Minibinder substitutions against the urease accessory protein UreE

An isoleucine on a strand, with arginines and lysines close around it, marked the site on this target, the urease accessory protein UreE from Paenibacillus. All structures and binding effects described here were computed rather than measured, and they may be mistaken.

Target sequence: MIIEQIVTNIESLDKEEISKRHIEKVYLESADLVKRIQRVKTDHGNEIGIRLKDQRDLIAGDILFMDDKNIIMIDVLSDDLIVISPRSLKEMGTIAHQLGNRHLPAQFEDEEMLVQYDYLVEELLKQLEIPFKREERKVKKAFRHIGHSHG

Starting 92-residue minibinder: GKLKKAIEAIKEYFDYEAKDDGKVDLFDFMEYVQDEQMEAAGEDDDELAEFADDLIDLLDEEMDEKDDEYEMTRDDFDDYIEKAEEVLEERQ

Modelled complex:
């Protein structure tokens, strides 16, 4: 089975549309979300070739296949993250500038900044006294540097 | 330069992977080139990352020529490399 386009994302479906269907999952590391062409296995042992014609990343919850009874969708494995909770716009600006200068890709959700665990980042945050925690979390998108989303 | 080294690395990859039966799986080859693109992008090497994207597109075209066997022979690879070298010349 070769998948050439994403049907939709699970977040676009009603609760009723989801509950009508069995959900089969493809578990991916967050780093593999950038691979528009890859061979994967589902949690049912089915092998699927993903070969997207569109120049886009996969996103958590992307539906590879959907019929009346079944959904096959992407689920992302957890990352070991530093979750930074700056207390002000100035704190957010300070840490984002510092980590950007170190070429660290980051994601932003609400008032949090997410980066992959790095002990040097942890030490920097301690020195700056900016609140943070280390936790495992499923991200929706791959970590990419700004300006490298070509195609 | 860097782009020529990328072509040489791909040749070494093919030689190693094809040594047992003279063929390389196209999904595995695609994964190799995609990993190189990701590494170049992560190092902020825009020229190398863009070249790797071109190589991905050429390999995707090769996959369009296959029905349900996604394998590349030495002859297929030689044609692919010739196209890759043409892209290299256009970027220099």

At the start, the binder's second helix lay across the target's Ile37, touching it through Phe27, Met30 and Gln34. Aspartates on the third helix paired with the target's Arg36, Arg51 and Lys53, and those in and beside the connecting loop reached its His148. Each mutant was made from the best design so far and compared with it.

Mutant 1. With D60S and E71S in place, predicted binding was stronger than for the starting design. On the binder's third helix, Asp60 had formed salt bridges with the target's Arg51 and Lys53, whereas Ser60 hydrogen-bonded to Arg51 through both side chain and backbone. Loop position 71 had no lasting target contact in either form. A small polar residue may have fitted better against Arg51, but the substitutions were not tested separately. Both were carried forward.

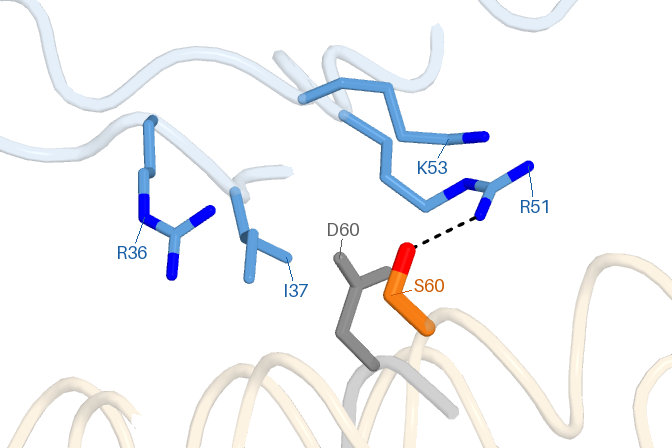
D60S near the target's Arg36, Ile37, Arg51 and Lys53, with the old side chain gray, the new one orange and target residues blue. Throughout, dashed lines are the polar contacts of just the one model drawn; the description keeps to bonds found in a majority of the models.

Mutant 2. M30E appeared strongly detrimental to predicted binding. Met30, on the binder's second helix, had rested against the target's Ile37 and Arg51. The mutant could not be placed on the target with confidence, so its contacts were unknown. Burying a carboxylate against isoleucine was probably costly, even with an arginine nearby. Met30 stayed.

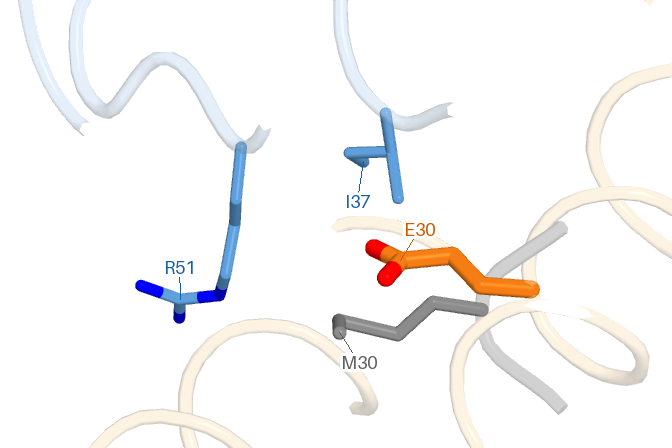
M30E with the target's Ile37 and Arg51.

Mutant 3. It seemed that E31Q and Y70I left predicted affinity lower. On the binder's second helix, Gln31 touched the target's Ile37 and Gln38 just as Glu31 had. In a binder loop, Tyr70 had grazed the target's Ile2, and Ile70 made no persistent contact. Losing either the negative charge near a basic surface or the tyrosine's reach could have been responsible. Neither substitution was kept.

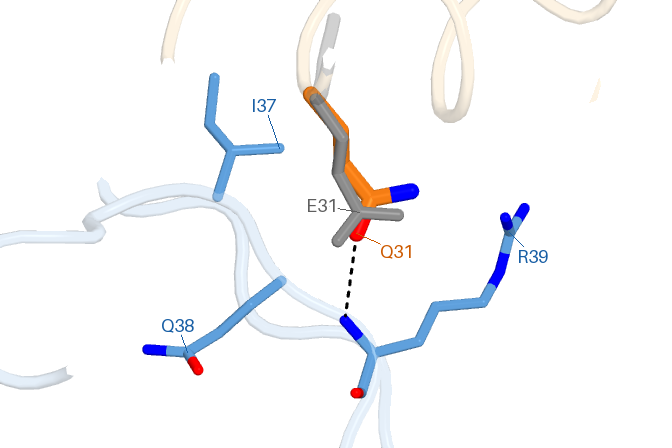
E31Q with the target's Ile37, Gln38 and Arg39.

Mutant 4. With F27Y and E31M in place, modelled binding was weaker than for the best design so far. The binder's Phe27 had nestled among the target's Ile2, Ile37, Gln38, Arg39, Gly49 and Ile50. Tyr27 hydrogen-bonded to the backbone of Gln38 and Ile50 but no longer packed against Ile2 or Ile50. Met31 kept the glutamate's contacts and added the target's Arg39. The new hydrogen bonds may not have repaid the burial of a hydroxyl, although this mutant, like the previous one, also removed the charge at 31. Both substitutions were dropped.

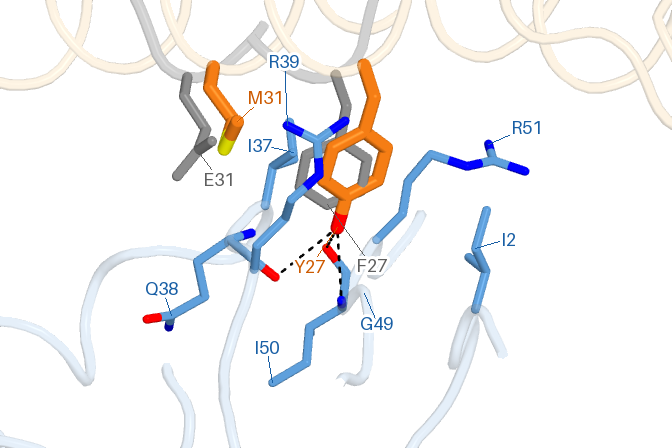
F27Y and E31M with the target's Ile2, Ile37, Gln38, Arg39, Gly49, Ile50 and Arg51.

Mutant 5. A41E appeared beneficial to predicted binding. Ala41, late in the binder's second helix, had no stable target contact in the best design so far. Glu41 formed a salt bridge with the target's Arg144, lay against His148 and hydrogen-bonded to it through its own backbone. A longer, acidic side chain evidently reached a charge that alanine could not use. Glu41 was retained.

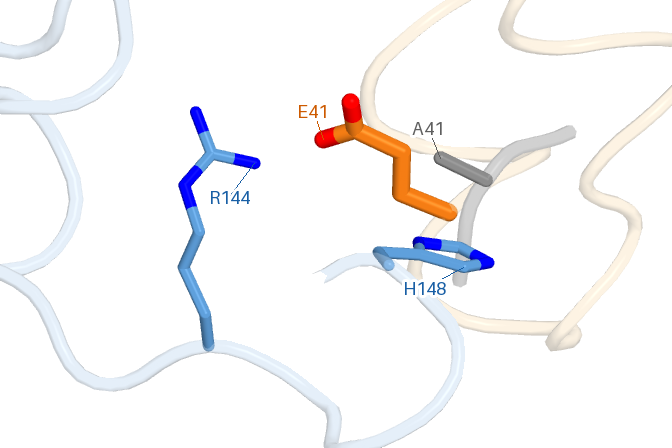
A41E with the target's Arg144 and His148.

Mutant 6. M38Q with D45Y seemed to lower the expected affinity. Met38, on the binder's second helix, had covered the target's Val34 and Lys35. Gln38 stayed on Val34 and hydrogen-bonded to its backbone, but left Lys35. In the binder's loop, Tyr45 met the target's His148 where Asp45 had made no regular contact, while neighboring Asp46 lost its hydrogen bond to that histidine. Poorer nonpolar packing or a disturbed loop could each explain the result, and the pair was discarded.

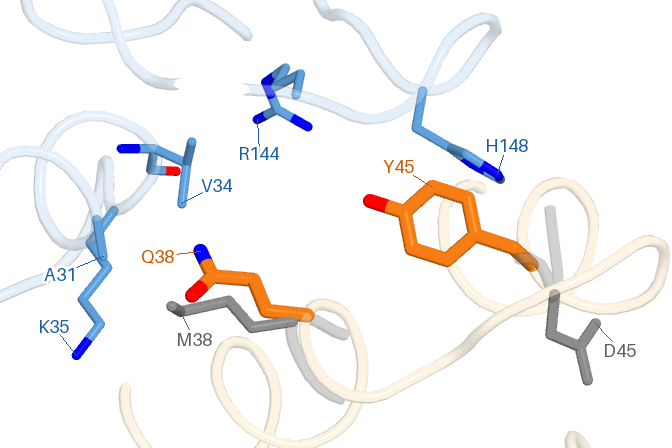
M38Q and D45Y with the target's Ala31, Val34, Lys35, Arg144 and His148.

Mutant 7. With G42L in place, computed binding was weaker. Gly42, near the end of the binder's second helix, had only brushed the target's His145, and leucine added just a glancing contact with Pro105. Farther away, the binder gained salt bridges to the target's Lys35 and lost the one from its Asp28 to Arg39. The extra bulk may have shifted the helix without finding a pocket. Gly42 remained.

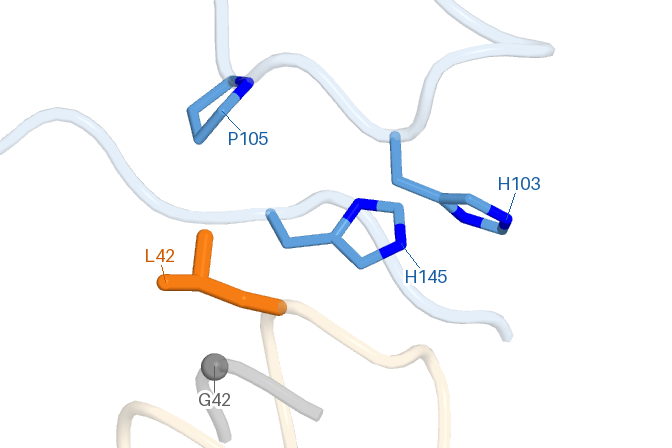
G42L with the target's His103, Pro105 and His145.

Mutant 8. E43N appeared inconsequential for predicted binding. Neither side chain at this position on the binder's second helix engaged the target consistently, which fitted the lack of effect. The substitution was not adopted.

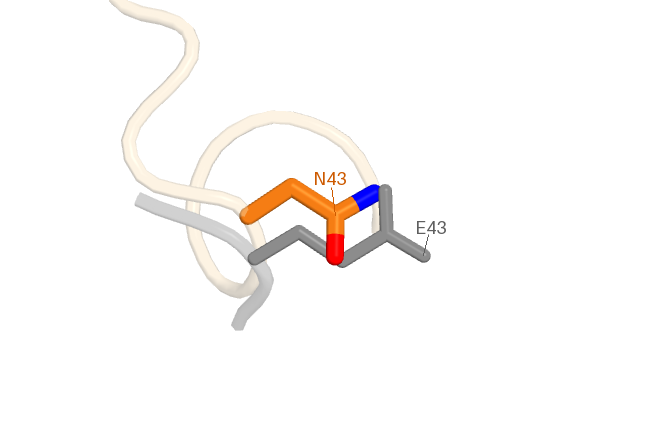
E43N, with no target residue close enough to be drawn.

Mutant 9. It seemed that D44S left modelled affinity lower. The binder's loop residue Asp44 had sat at the fringe of the target's His103, His145 and His148. Ser44 only skimmed the target's Ser149, and the binder's Asp46 lost its hydrogen bond to His148. The carboxylate may have helped position the loop beside the histidines, though such light contacts were thin evidence. Asp44 was kept.

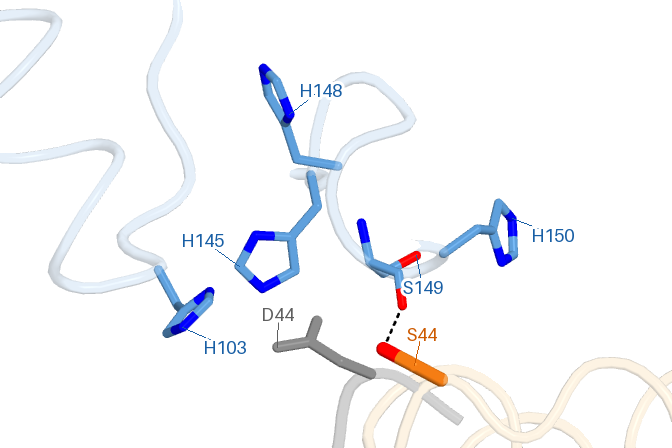
D44S with the target's His103, His145, His148, Ser149 and His150.

Mutant 10. With D46P in place, predicted binding was about the same as for the best design so far. Asp46, early in the binder's third helix, had touched and hydrogen-bonded to the target's His148, and proline did neither. That bond therefore looked dispensable, so its loss alone was unlikely to explain mutants 6 and 9. Proline was not carried forward.

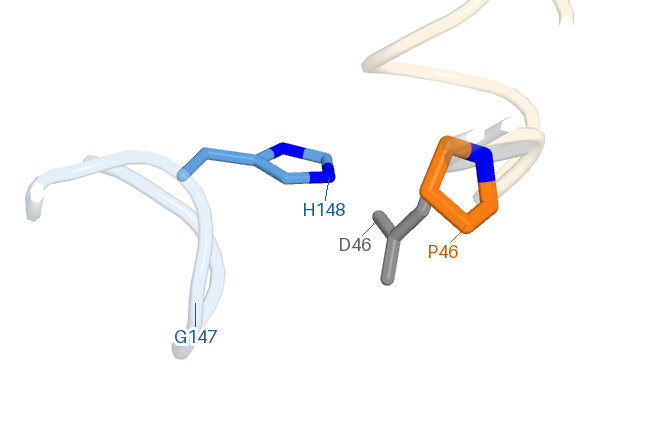
D46P with the target's Gly147 and His148.

Mutant 11. Q34D appeared severely detrimental to computed binding. Gln34, on the binder's second helix, had lain against the target's Lys35 and Ile37 and hydrogen-bonded to the backbone of Arg36 and Ile37. Asp34 still touched Ile37 but gave up those backbone bonds. It formed a salt bridge with Arg36, while the binder's Asp57 lost its own. Shorter and lacking an amide donor, aspartate probably could not satisfy the target's backbone, and it merely replaced one ion pair with another. Gln34 stayed.

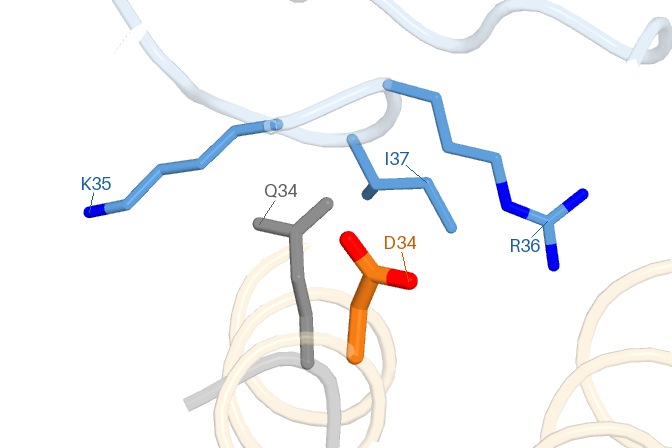
Q34D with the target's Lys35, Arg36 and Ile37.

Mutant 12. E41Y seemed to reduce the predicted affinity. The binder's Tyr41 packed against the target's His145 and His148 and hydrogen-bonded to the latter, but lacked glutamate's salt bridge to Arg144. Together with mutant 5, this suggested that charge pairing mattered more here than contact with the histidines. Glu41 remained.

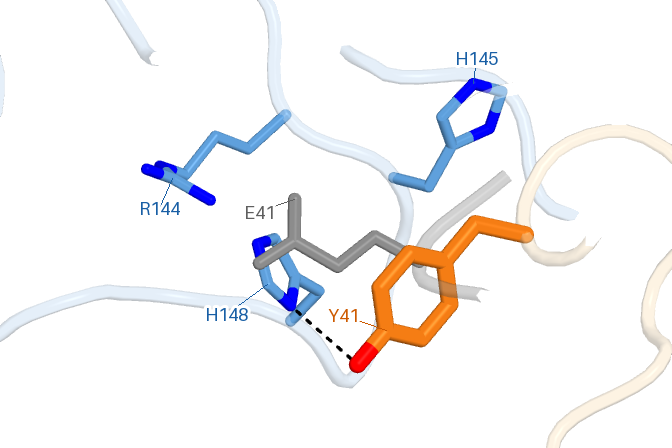
E41Y with the target's Arg144, His145 and His148.

Mutant 13. With M30A in place, binding was predicted to be stronger. The binder's Ala30 kept methionine's contact with the target's Ile37 and gave up Arg51. Elsewhere, the binder's Glu31 and Asp35 gained salt bridges to the target's Lys35 and its Ile56 reached Arg36, although its Asp28 parted from Arg39. A smaller side chain may have let the helices settle more favorably, without the buried charge suspected in M30E. Ala30 was carried forward.

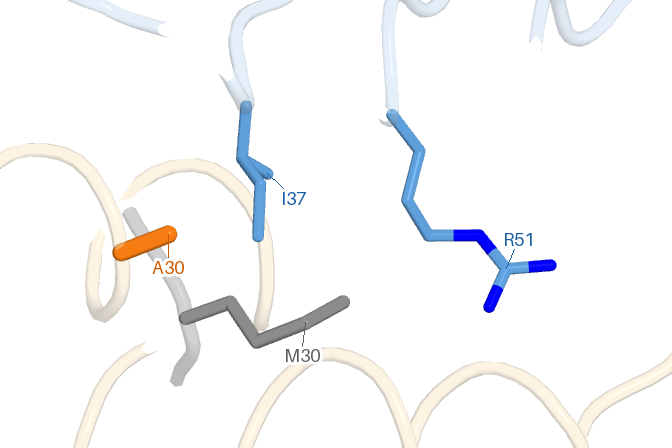
M30A with the target's Ile37 and Arg51.

Mutant 14. D53N and I56V together appeared beneficial to modelled binding. On the binder's third helix, Asp53 had formed a salt bridge with the target's Arg36 and touched Gln55, whereas Asn53 hydrogen-bonded to both. Val56 preserved isoleucine's packing on Arg36 and Ile37. The binder also gained hydrogen bonds from Asp57 to the target's Gln55 and from Glu31 to the backbone of Arg39. With Asp57 already pairing with Arg36, a neutral amide may have sufficed, but the smaller valine could equally have helped. Both were retained.

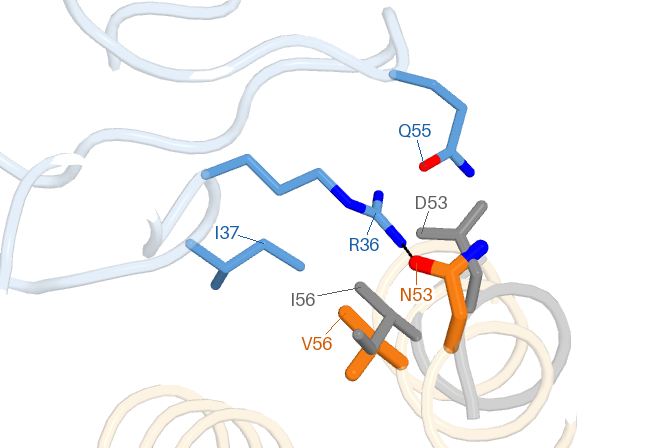
D53N and I56V with the target's Arg36, Ile37 and Gln55.

Mutant 15. It seemed that L88M left predicted affinity where it was. Position 88, on the binder's fourth helix, made no sustained target contact with either residue. The binder's Glu31 lost its bond to the target's Arg39 backbone and its Val56 left Arg36, at no evident cost. Leu88 stayed.

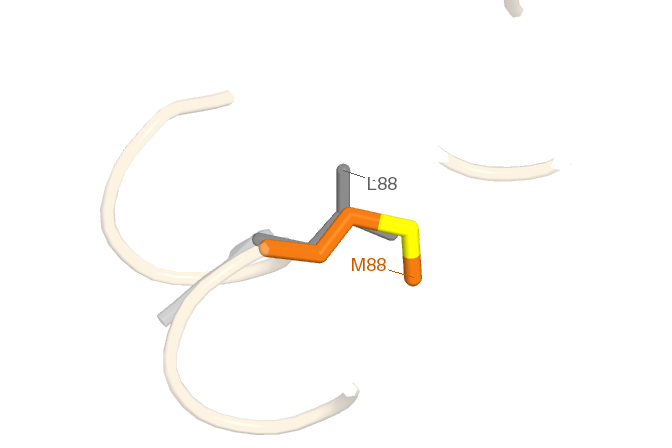
L88M, with no target residue close enough to be drawn.

Mutant 14 was the best design overall, carrying M30A, A41E, D53N, I56V, D60S and E71S. Its interface was modelled with confidence, and its predicted binding was far stronger than that of the starting design.

Final sequence: GKLKKAIEAIKEYFDYEAKDDGKVDLFDFAEYVQDEQMEAEGEDDDELAEFANDLVDLLSEEMDEKDDEYSMTRDDFDDYIEKAEEVLEERQ

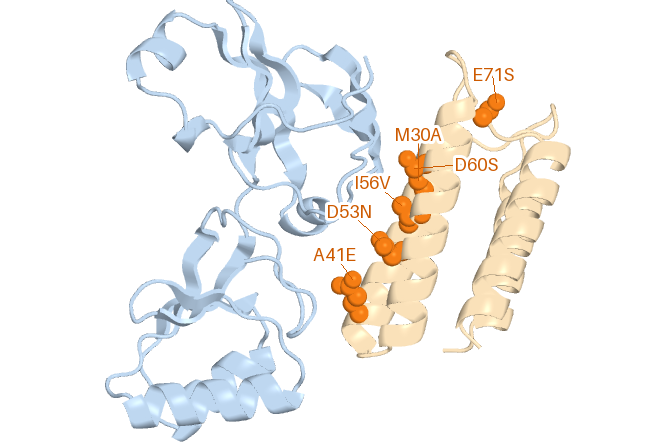
The final complex, with the target pale blue, the binder pale orange and side chains that differ from the start as orange spheres.

The predictions favored a binder that covered the target's Ile37 with nonpolar side chains and satisfied the adjacent backbone with an amide. The clearest preferences were glutamine at binder position 34, a small nonpolar residue at 30 and glutamate at 41 to reach the target's Arg144. Acidic residues at binder positions 25, 31, 35, 57 and 64 met the target's surrounding arginines and lysines. Phe27, Met38, Asn53, Val56 and Ser60 also belonged to the favored binder surface, though their evidence came only from paired substitutions.

Despite the basic site, the predictions most strongly disfavored the acids tried beside Ile37, at binder positions 30 and 34. They also argued against tyrosine at 41, bulk at 42 and serine in place of Asp44, while the substitutions at 43, 46 and 88 made little difference.